# A minibinder against Cytophagia PhnO, side chain by side chain

The only cysteine in the target, the PhnO protein from Cytophagia, lay on a helix within the site explored here, a surface that also included several acidic residues. The starting design was a 69-residue minibinder with two helices. All structures were predicted, and every change in binding came from a computational model's assessment of them, with nothing measured.

Target sequence, possibly one domain of the protein: MNPSFSIRRAKLEDENAVLGLVDELENRASDPRVFHQIWKEYLGHAHTFVWVVESQENQLVGFLSVIGQNLLHHEGMVYEIQELIVTAACQGNGLGRKLIETLRAELKEKDVKSIEVTSNKRRKEAHAFYEAMGFTNSHEKFTIYF

Starting binder: NREGRREYLRQIRKELRRLRRRLRRLEKMLKKLSGDDPEAAKYIRAYMKQVQRFMRWLRKQYRKAKKQQ

In silico complex, binder last:
């Protein structure tokens, strides 16, 4: 199965389709009102990019979100991937790579110090994917939960 | 190939099972509101419609892949 897919910038009305992708990754049913508020913040933030992957039937099957920040110790802009999700039914079609390529093209002419992502260390397939995309496993993440 | 197609069909069936469970959870959320919060109910119903639309799209993909035997 090699359906044609397209990548475009997300719109506010993509909210529920993107929520569906997040809930698939997290295996849950989220509160849509909380998601709505955060979704508006993402799309209103000056240094946030969100791209969606759309099928020929206009079904969203994946998305990538990044948030950019100027950081003192990097002396410049760093973009952090927040979510990169492709629905299981569409994996193996190079869509994650195309999303990363889209991000890199957007940032090519900007003075960006790095693109970063945190991946749960249990997700070995995700680690192999990011390494193949040129990411280096260089840091440890420490977390306190409340 | 045949092995790739079998795995694809299996992944769709798994995803549909997860989506059916998600709809049940969302339905329970609606029942807990008991009509006390119509705005929350509106958002939950809209999300349920999207889940149902995605499930219909997955069933279509499943039928397409199965016909390629």
């Amino acid at each position: 199965m090699n359906p044609s897919f397209s990548i475009r910038r997300a719109k506010l009305e993509d909210e529920n389709a993107v929520l569906g992708l997040v809930d698939e990754l997290e295996n849950r049913a989220s509160d849509p009102r909380v998601f709505h508020q955060i979704w508006k913040e993402y799309l209103g933030h000056a240094h946030t990019f969100v791209w969606v992957v759309e099928s020929q039937e206009n079904q969203l099957v994946g998305f990538l979100s990044v948030i950019g920040q100027n950081l003192l110790h990097h002396e410049g802009m760093v973009y952090e991937i927040q979510e990169l999700i492709v629905t299981a039914a569409c994996q193996g079609n190079g869509l994650g790579r195309k999303l990363i390529e889209t991000l890199r093209a957007e940032l090519k002419e900007k003075d960006v110090k790095s693109i970063e992502v945190t991946s749960n260390k249990r997700r070995k397939e995700a680690h192999a994917f990011y390494e193949a995309m040129g990411f280096t496993n260089s840091h440890e993440k420490f977390t306190i939960y409340f | 190939n045949r092995e790739g197609r079998r795995e694809y069909l299996r992944q769709i069936r798994k995803e549909l099972r997860r989506l059916r469970r998600r709809l049940r959870r969302l339905e329970k959320m609606l029942k807990k509101l008991s009509g006390d919060d119509p705005e929350a109910a509106k958002y939950i119903r809209a999300y349920m419609k999207q889940v149902q639309r995605f499930m219909r799209w997955l069933r279509k993909q499943y039928r397409k892949a199965k016909k390629q035997q």

In the starting model, binder helix 1 placed Arg22 against target Gly20, Asp23 and Ala29. Helix 2 set Tyr43 and Tyr47 around target Pro32, with Phe54 on target Thr87 and Trp57 on the cysteine, Cys90. Each variant was made from the best design so far, the incumbent, and compared with it.

## Contacts along both helices

F54Y, in helix 2, left predicted affinity about the same. Binder Phe54 had rested against target Gln59 and Thr87, and tyrosine did likewise, with no hydrogen bond from its added hydroxyl. The shared aromatic ring probably did the same job in both. The starting design remained the incumbent.

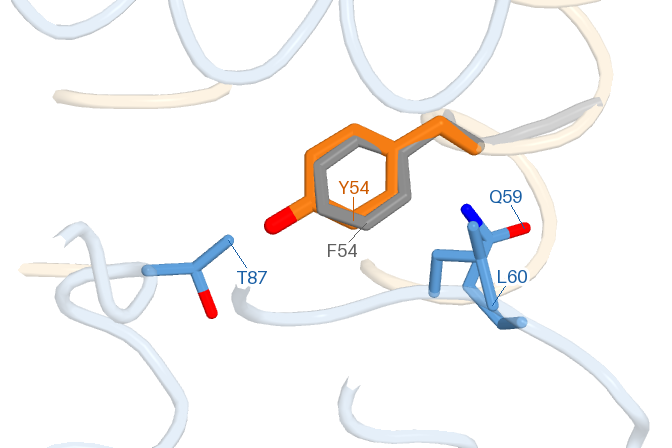
F54Y beside target Gln59, Leu60 and Thr87, with the old side chain in gray, the new one in orange and target residues in blue. Dashes in these pictures mark polar contacts in a single prediction; some don't hold up in repeat predictions, and the text doesn't count them.

E15D+R22K+A46I scored far below the incumbent. Binder Arg22 had hydrogen-bonded to the backbone of target Gly20 and Arg28 while lying against Asp23 and Ala29, whereas lysine only grazed the site. Binder Asp15 kept a negative charge near target Glu24, and Ile46, like the alanine before it, hardly reached target Asn16. Losing arginine's broad, hydrogen-donating guanidinium group was a plausible cause, although the three replacements were not separated.

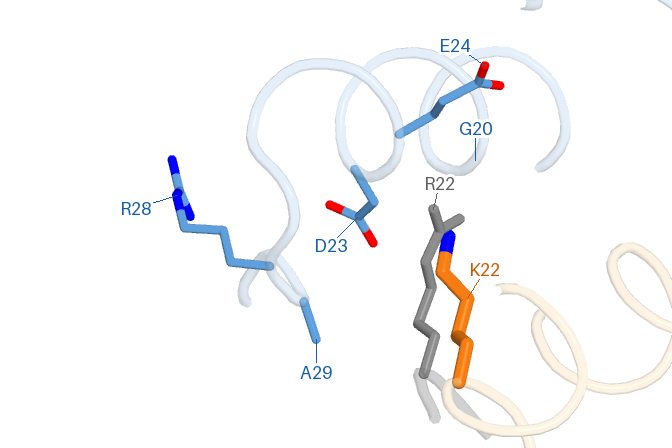
R22K with target Gly20, Asp23, Glu24, Arg28 and Ala29.

R25Q+Y43L+K64E scored level with the incumbent and was not kept. Binder Leu43 covered target Pro32, Arg33 and His36 as tyrosine had. Binder Gln25 drew back from target Ala29, and the charge reversal at position 64 removed a salt bridge to target Glu57. These losses seemed affordable, unless opposing effects had cancelled.

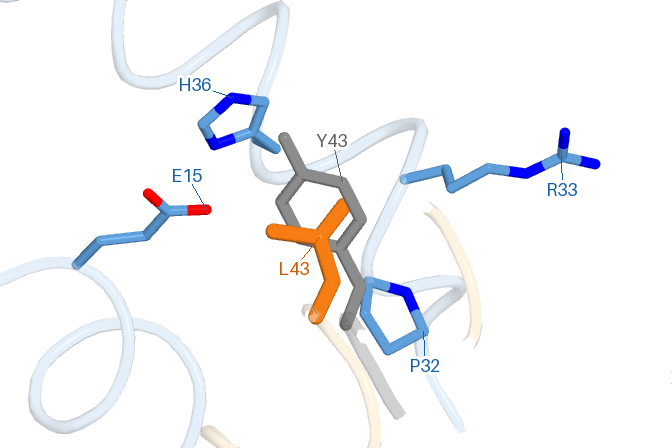
Y43L near target Pro32, Arg33 and His36.

With K64R, near the end of helix 2, predicted binding was essentially unchanged. Arginine formed the same salt bridge to target Glu57 that lysine had, so either positive side chain appeared to serve. Lysine stayed.

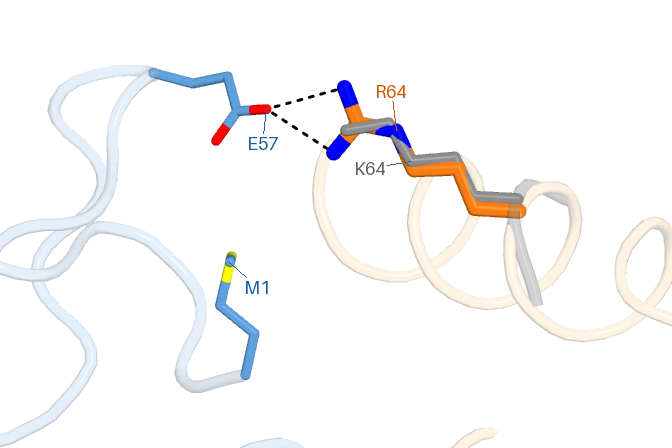
K64R with target Met1 and Glu57.

## Around target Asp23 and Glu24

R18Q, in helix 1, was predicted to improve binding. Binder Arg18 had formed a salt bridge with target Glu24, while glutamine made no lasting contact. Binder Glu15 also stopped pressing against that glutamate, which may have eased repulsion between the two acids, but the contacts did not clearly explain the gain. This variant became the incumbent.

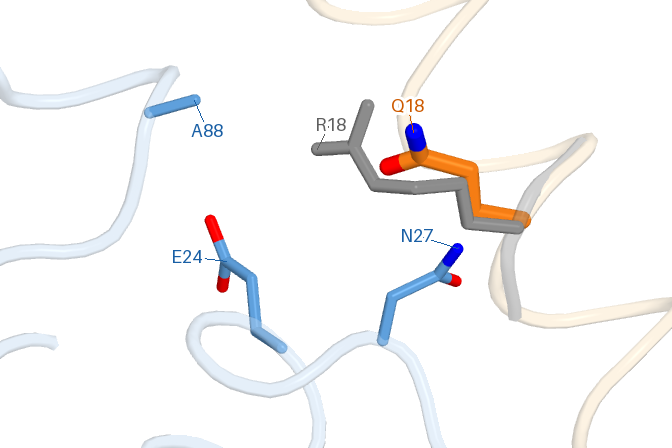
R18Q alongside target Glu24, Asn27 and Ala88.

Predicted affinity decreased with R22W+A40Y+Y43L. Binder Trp22 spread over target Asp23, Glu24 and the loop from Asn27 to Ala29, but lacked arginine's hydrogen bond to the Gly20 backbone. Binder Tyr40 added a hydrogen bond to target Asp31, while Leu43 gave up one that Tyr43 made to target His36 in this incumbent. Binder Arg25, Leu26 and Met29 all came off target Ala29, suggesting that helix 1 sat less snugly.

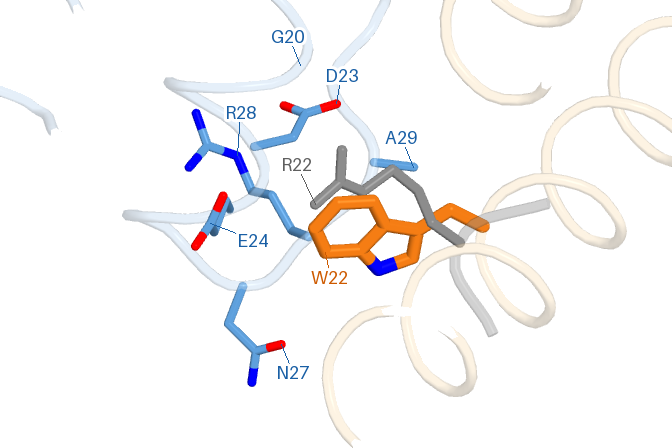
R22W among target Gly20, Asp23, Glu24, Asn27, Arg28 and Ala29.

R25Q+Y43L+Y47R was predicted to impair binding severely. Binder Tyr47 had lain across target Asn16, Leu19, Gly20 and Pro32 and hydrogen-bonded to Asp23. Arginine made a salt bridge to Asp23 but retained only the packing against Leu19. The other two replacements had been tolerated in an earlier combination, so suspicion fell on the loss of the ring at position 47, without proof.

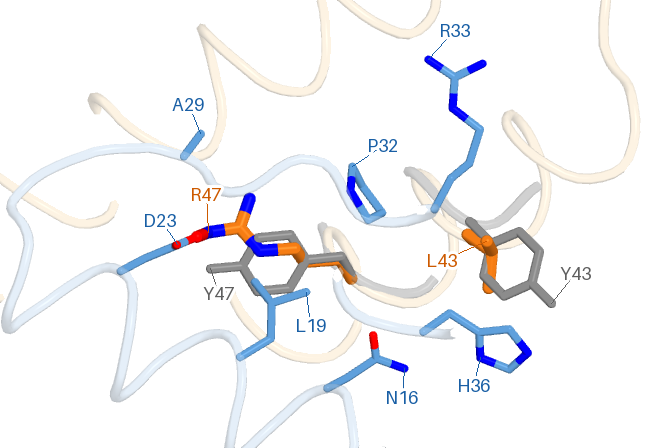
Y47R and Y43L with target Asn16, Leu19, Asp23, Pro32, Arg33 and His36.

## From target Asn16 to the Ala29 loop

Predicted affinity increased with N1S+E15A+Q50S. Alanine at binder position 15 gave up hydrogen bonds to target Thr87 and the Ala89 backbone, but removed a negative charge from beside target Glu24. In helix 2, Ser50 stayed against target Asn16 and gained a hydrogen bond to the Ala17 backbone. Binder position 1 had no stable contact in either form. Charge relief and the new bond were both reasonable explanations, and all three replacements joined R18Q in the incumbent.

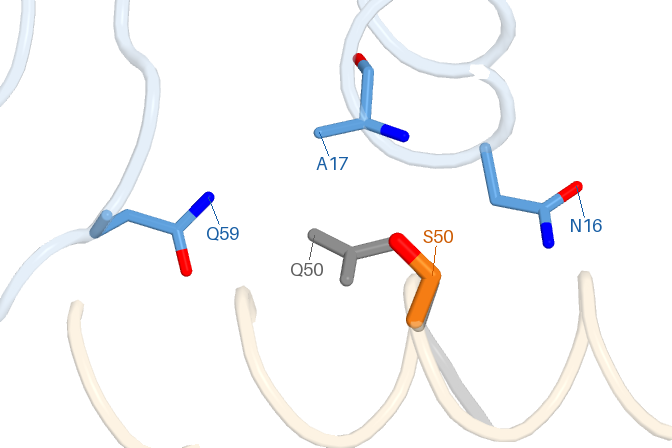
Q50S next to target Asn16, Ala17 and Gln59.

R22W+R53K+K67A scored far below this new incumbent. Binder Trp22 leaned on target Asp23, Glu24 and Asn27, without the bond to the Gly20 backbone. In helix 2, Lys53 gained a hydrogen bond to the backbone of target Asn58, and position 67 remained out of contact. The tryptophan looked the likeliest cause, though it had not been changed alone.

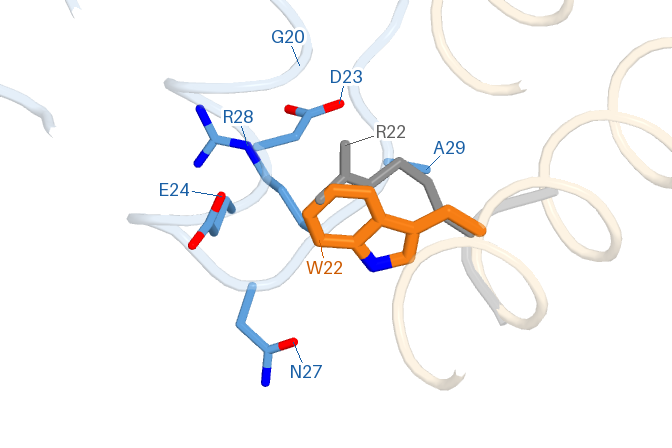
R22W facing target Gly20, Asp23, Glu24 and the Asn27 to Ala29 loop.

R22W on its own brought a large decrease in predicted affinity. The indole settled on target Asn27, Arg28 and Ala29, and the Gly20 hydrogen bond was again missing. Binder Leu26 also lost target Ala29, and binder Tyr43 lost target Pro32. This replacement was therefore enough to do the damage, probably because a bulky, rigid ring could not copy arginine's flexible reach to the backbone.

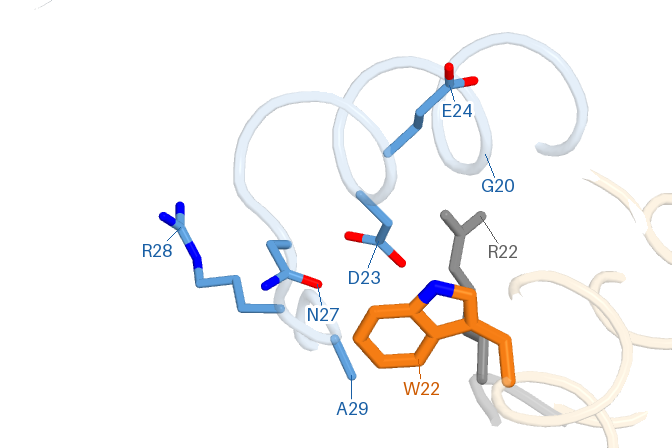
The single replacement R22W with target Gly20, Asp23, Asn27, Arg28 and Ala29.

S50Y made no appreciable difference to predicted binding. Tyrosine exchanged serine's bond to the target Ala17 backbone for one to Gln59, and lay against Asn16 and Ala17. Further along, binder Trp57 lost its hydrogen bond to target Ser55 and its contact with Cys90. Position 50 evidently had room for a ring, with gains and losses perhaps balancing, and serine was retained.

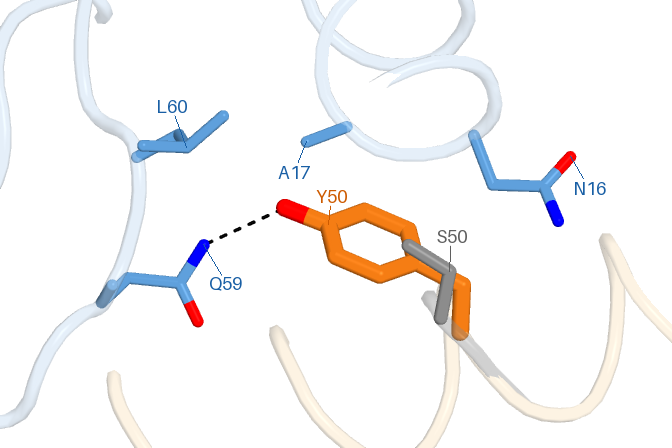
S50Y beside target Asn16, Ala17, Gln59 and Leu60.

## The strands flanking target Glu57

For M29V+F54L+W57K, predicted affinity decreased sharply, and the binder could not be placed reliably on the target. In the incumbent, Met29 had touched target Ala29, and Phe54 had covered target Gln59 and Thr87. Binder Trp57 had nestled against target Ser55, Glu57, Gln59, Val61 and Cys90, hydrogen-bonding to the first two. Removing both aromatic rings plausibly unseated this end of helix 2, but there were no trustworthy new contacts to inspect.

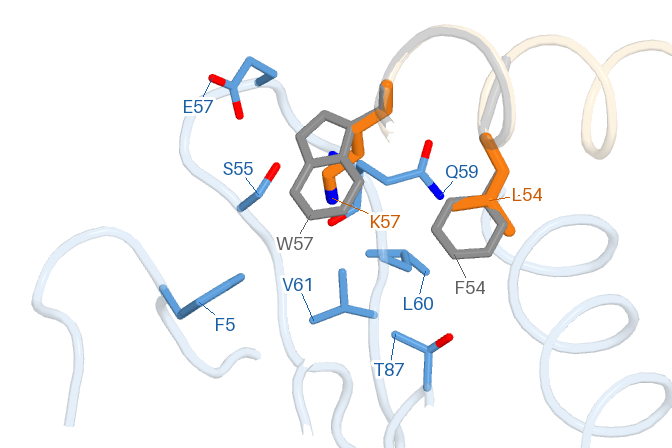
W57K and F54L, laid onto the earlier design's pose, with target Ser55, Glu57, Gln59, Val61 and Thr87.

Y43W+W57V+Q61K also scored far below the incumbent and yielded no dependable bound arrangement. Valine at binder position 57 could offer neither tryptophan's broad face nor a side-chain hydrogen bond. Binder Gln61 had only brushed target Glu57, while a larger ring at position 43 might have crowded target Pro32, Arg33 and His36. Both unplaceable variants lacked Trp57, which suggested an anchoring role without isolating it.

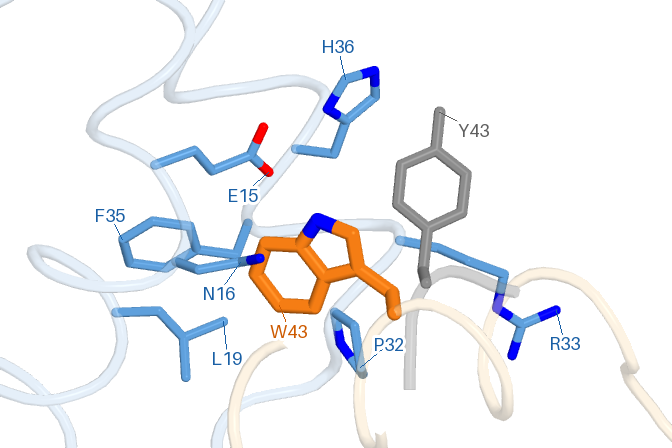
Y43W near target Asn16, Leu19, Pro32, Arg33, Phe35 and His36.

## Helix 2 over target Pro32

Y47Q was predicted to impair binding greatly. Glutamine held on to target Leu19 but lost the ring's contacts with Asn16, Gly20 and Pro32, along with the hydrogen bond to Asp23. Binder Arg22 shifted too, leaving target Gly20 and Ala29 and forming a salt bridge with Asp23. Taken with the earlier arginine at position 47, this suggested that a flexible polar chain could not replace a flat ring lying over the surface that glycine leaves open.

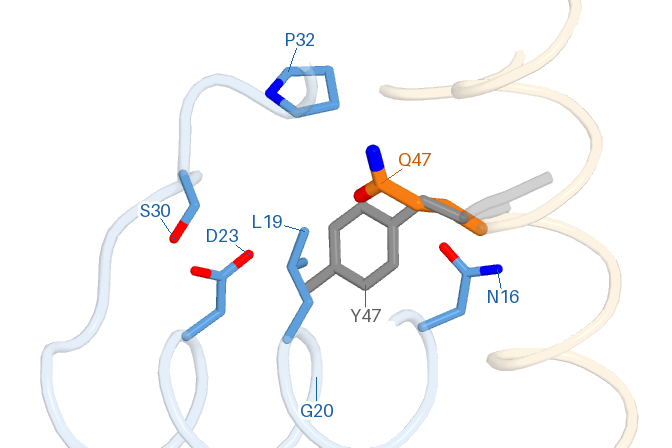
Y47Q among target Asn16, Leu19, Gly20, Asp23 and Pro32.

I44Y scored about even with the incumbent and was set aside. Both side chains rested on target Pro32, and the larger tyrosine found no further partner. Next to it, binder Tyr43 lost its hydrogen bond to target His36 at little apparent cost.

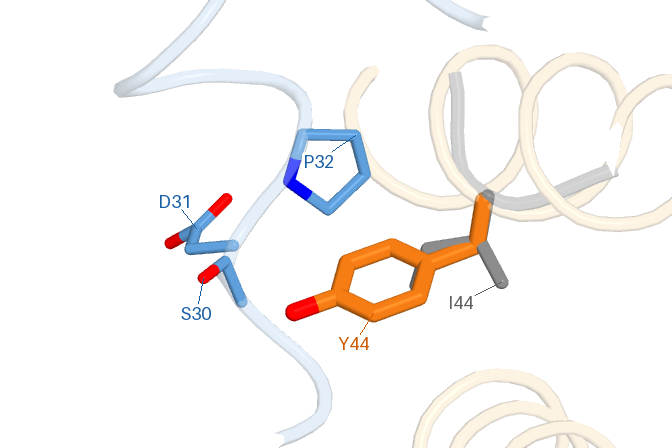
I44Y with target Ser30, Asp31 and Pro32.

Predicted affinity held steady with Y43R. Arginine reproduced tyrosine's packing against target Pro32, Arg33 and His36, as well as the hydrogen bond to His36. Since leucine had covered the same residues, binder position 43 seemed to need some length or bulk more than an aromatic ring. The incumbent kept Tyr43.

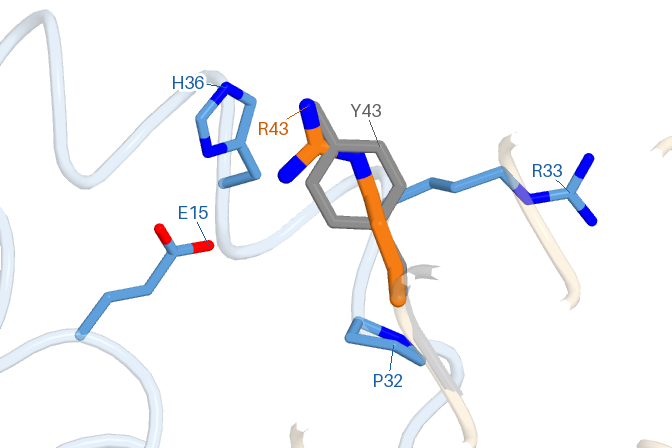
Y43R alongside target Pro32, Arg33 and His36.

## Near target Ala88, Asp23 and Gln59

Q11T+E39I+R53N neither increased nor decreased predicted affinity appreciably. In helix 1, Thr11 settled against target Ala88, which glutamine had only skimmed. In helix 2, Ile39 lay on target Arg33 as glutamate had, and Asn53 remained at the fringe of target Gln59. These looked like peripheral adjustments, and none was carried forward.

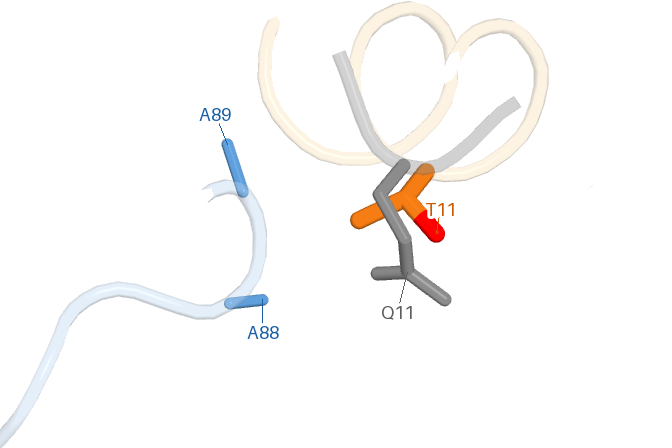
Q11T beside target Ala88 and Ala89.

With R22D, the design scored far below the incumbent. Aspartate made no lasting contact, giving up the bond to target Gly20 and the packing on Asp23 and Ala29. Binder Leu26 also lost target Ala29, and binder Tyr47 lost target Pro32. The side chain was probably too short to reach the backbone, and its charge was poorly matched to target Asp23 and Glu24.

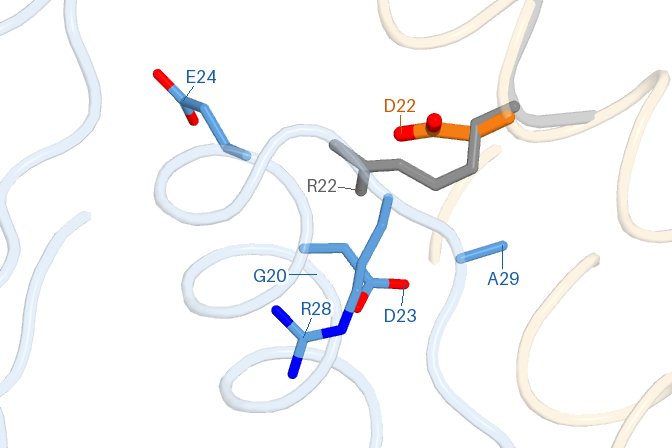
R22D with target Gly20, Asp23, Glu24, Arg28 and Ala29.

R53Q left predicted binding much as it was, and the incumbent stood. Arginine and glutamine each made only glancing contact with target Gln59, consistent with binder position 53 contributing little to the interface.

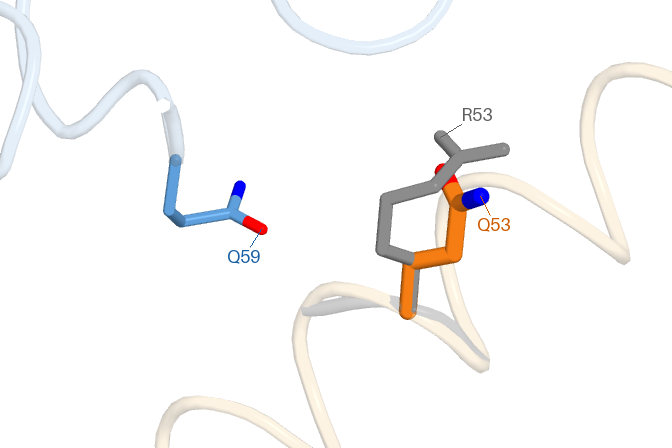
R53Q near target Gln59.

## The whole interface

The best design overall was N1S+E15A+R18Q+Q50S, which scored above the starting binder and had a confidently predicted interface.

Final binder: SREGRREYLRQIRKALRQLRRRLRRLEKMLKKLSGDDPEAAKYIRAYMKSVQRFMRWLRKQYRKAKKQQ

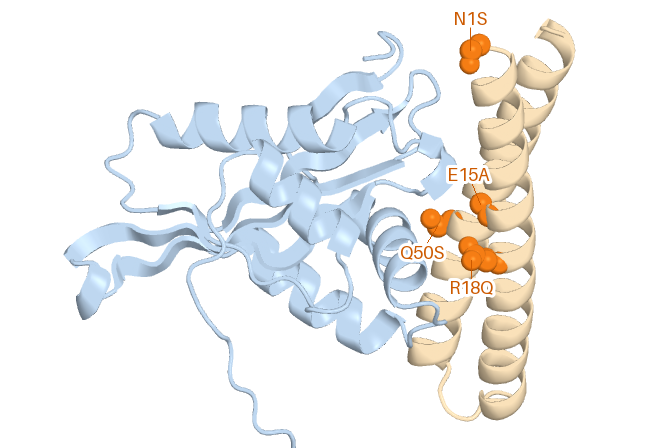
The final complex, with the target in pale blue, the binder in pale orange and side chains that differ from the start as orange spheres.

The predictions favored a binder built around Arg22, Tyr47 and probably Trp57. Position 22 was best served by arginine, long, positive and able to hydrogen-bond to the target Gly20 backbone beside an acidic patch. Position 47 called for tyrosine, with its ring over target Asn16, Leu19, Gly20 and Pro32 and a hydrogen bond to Asp23. Single replacements supported both conclusions. The case for a large aromatic at position 57, against the target strands and Cys90, and for a neighbouring ring at 54, rested on combined replacements.

Near target Glu24, the predictions favored neutral side chains: glutamine at binder position 18 and, as part of a combination with Ser50, alanine at 15. Binder positions 43, 44, 50, 53 and 64 each accepted a single replacement with little predicted change, making them the more forgiving places to vary. The choices to avoid were tryptophan or an acid at 22, a flexible polar chain at 47, and combinations that removed Trp57. In these models, extra contacts or a new salt bridge did not make up for losing those central side chains.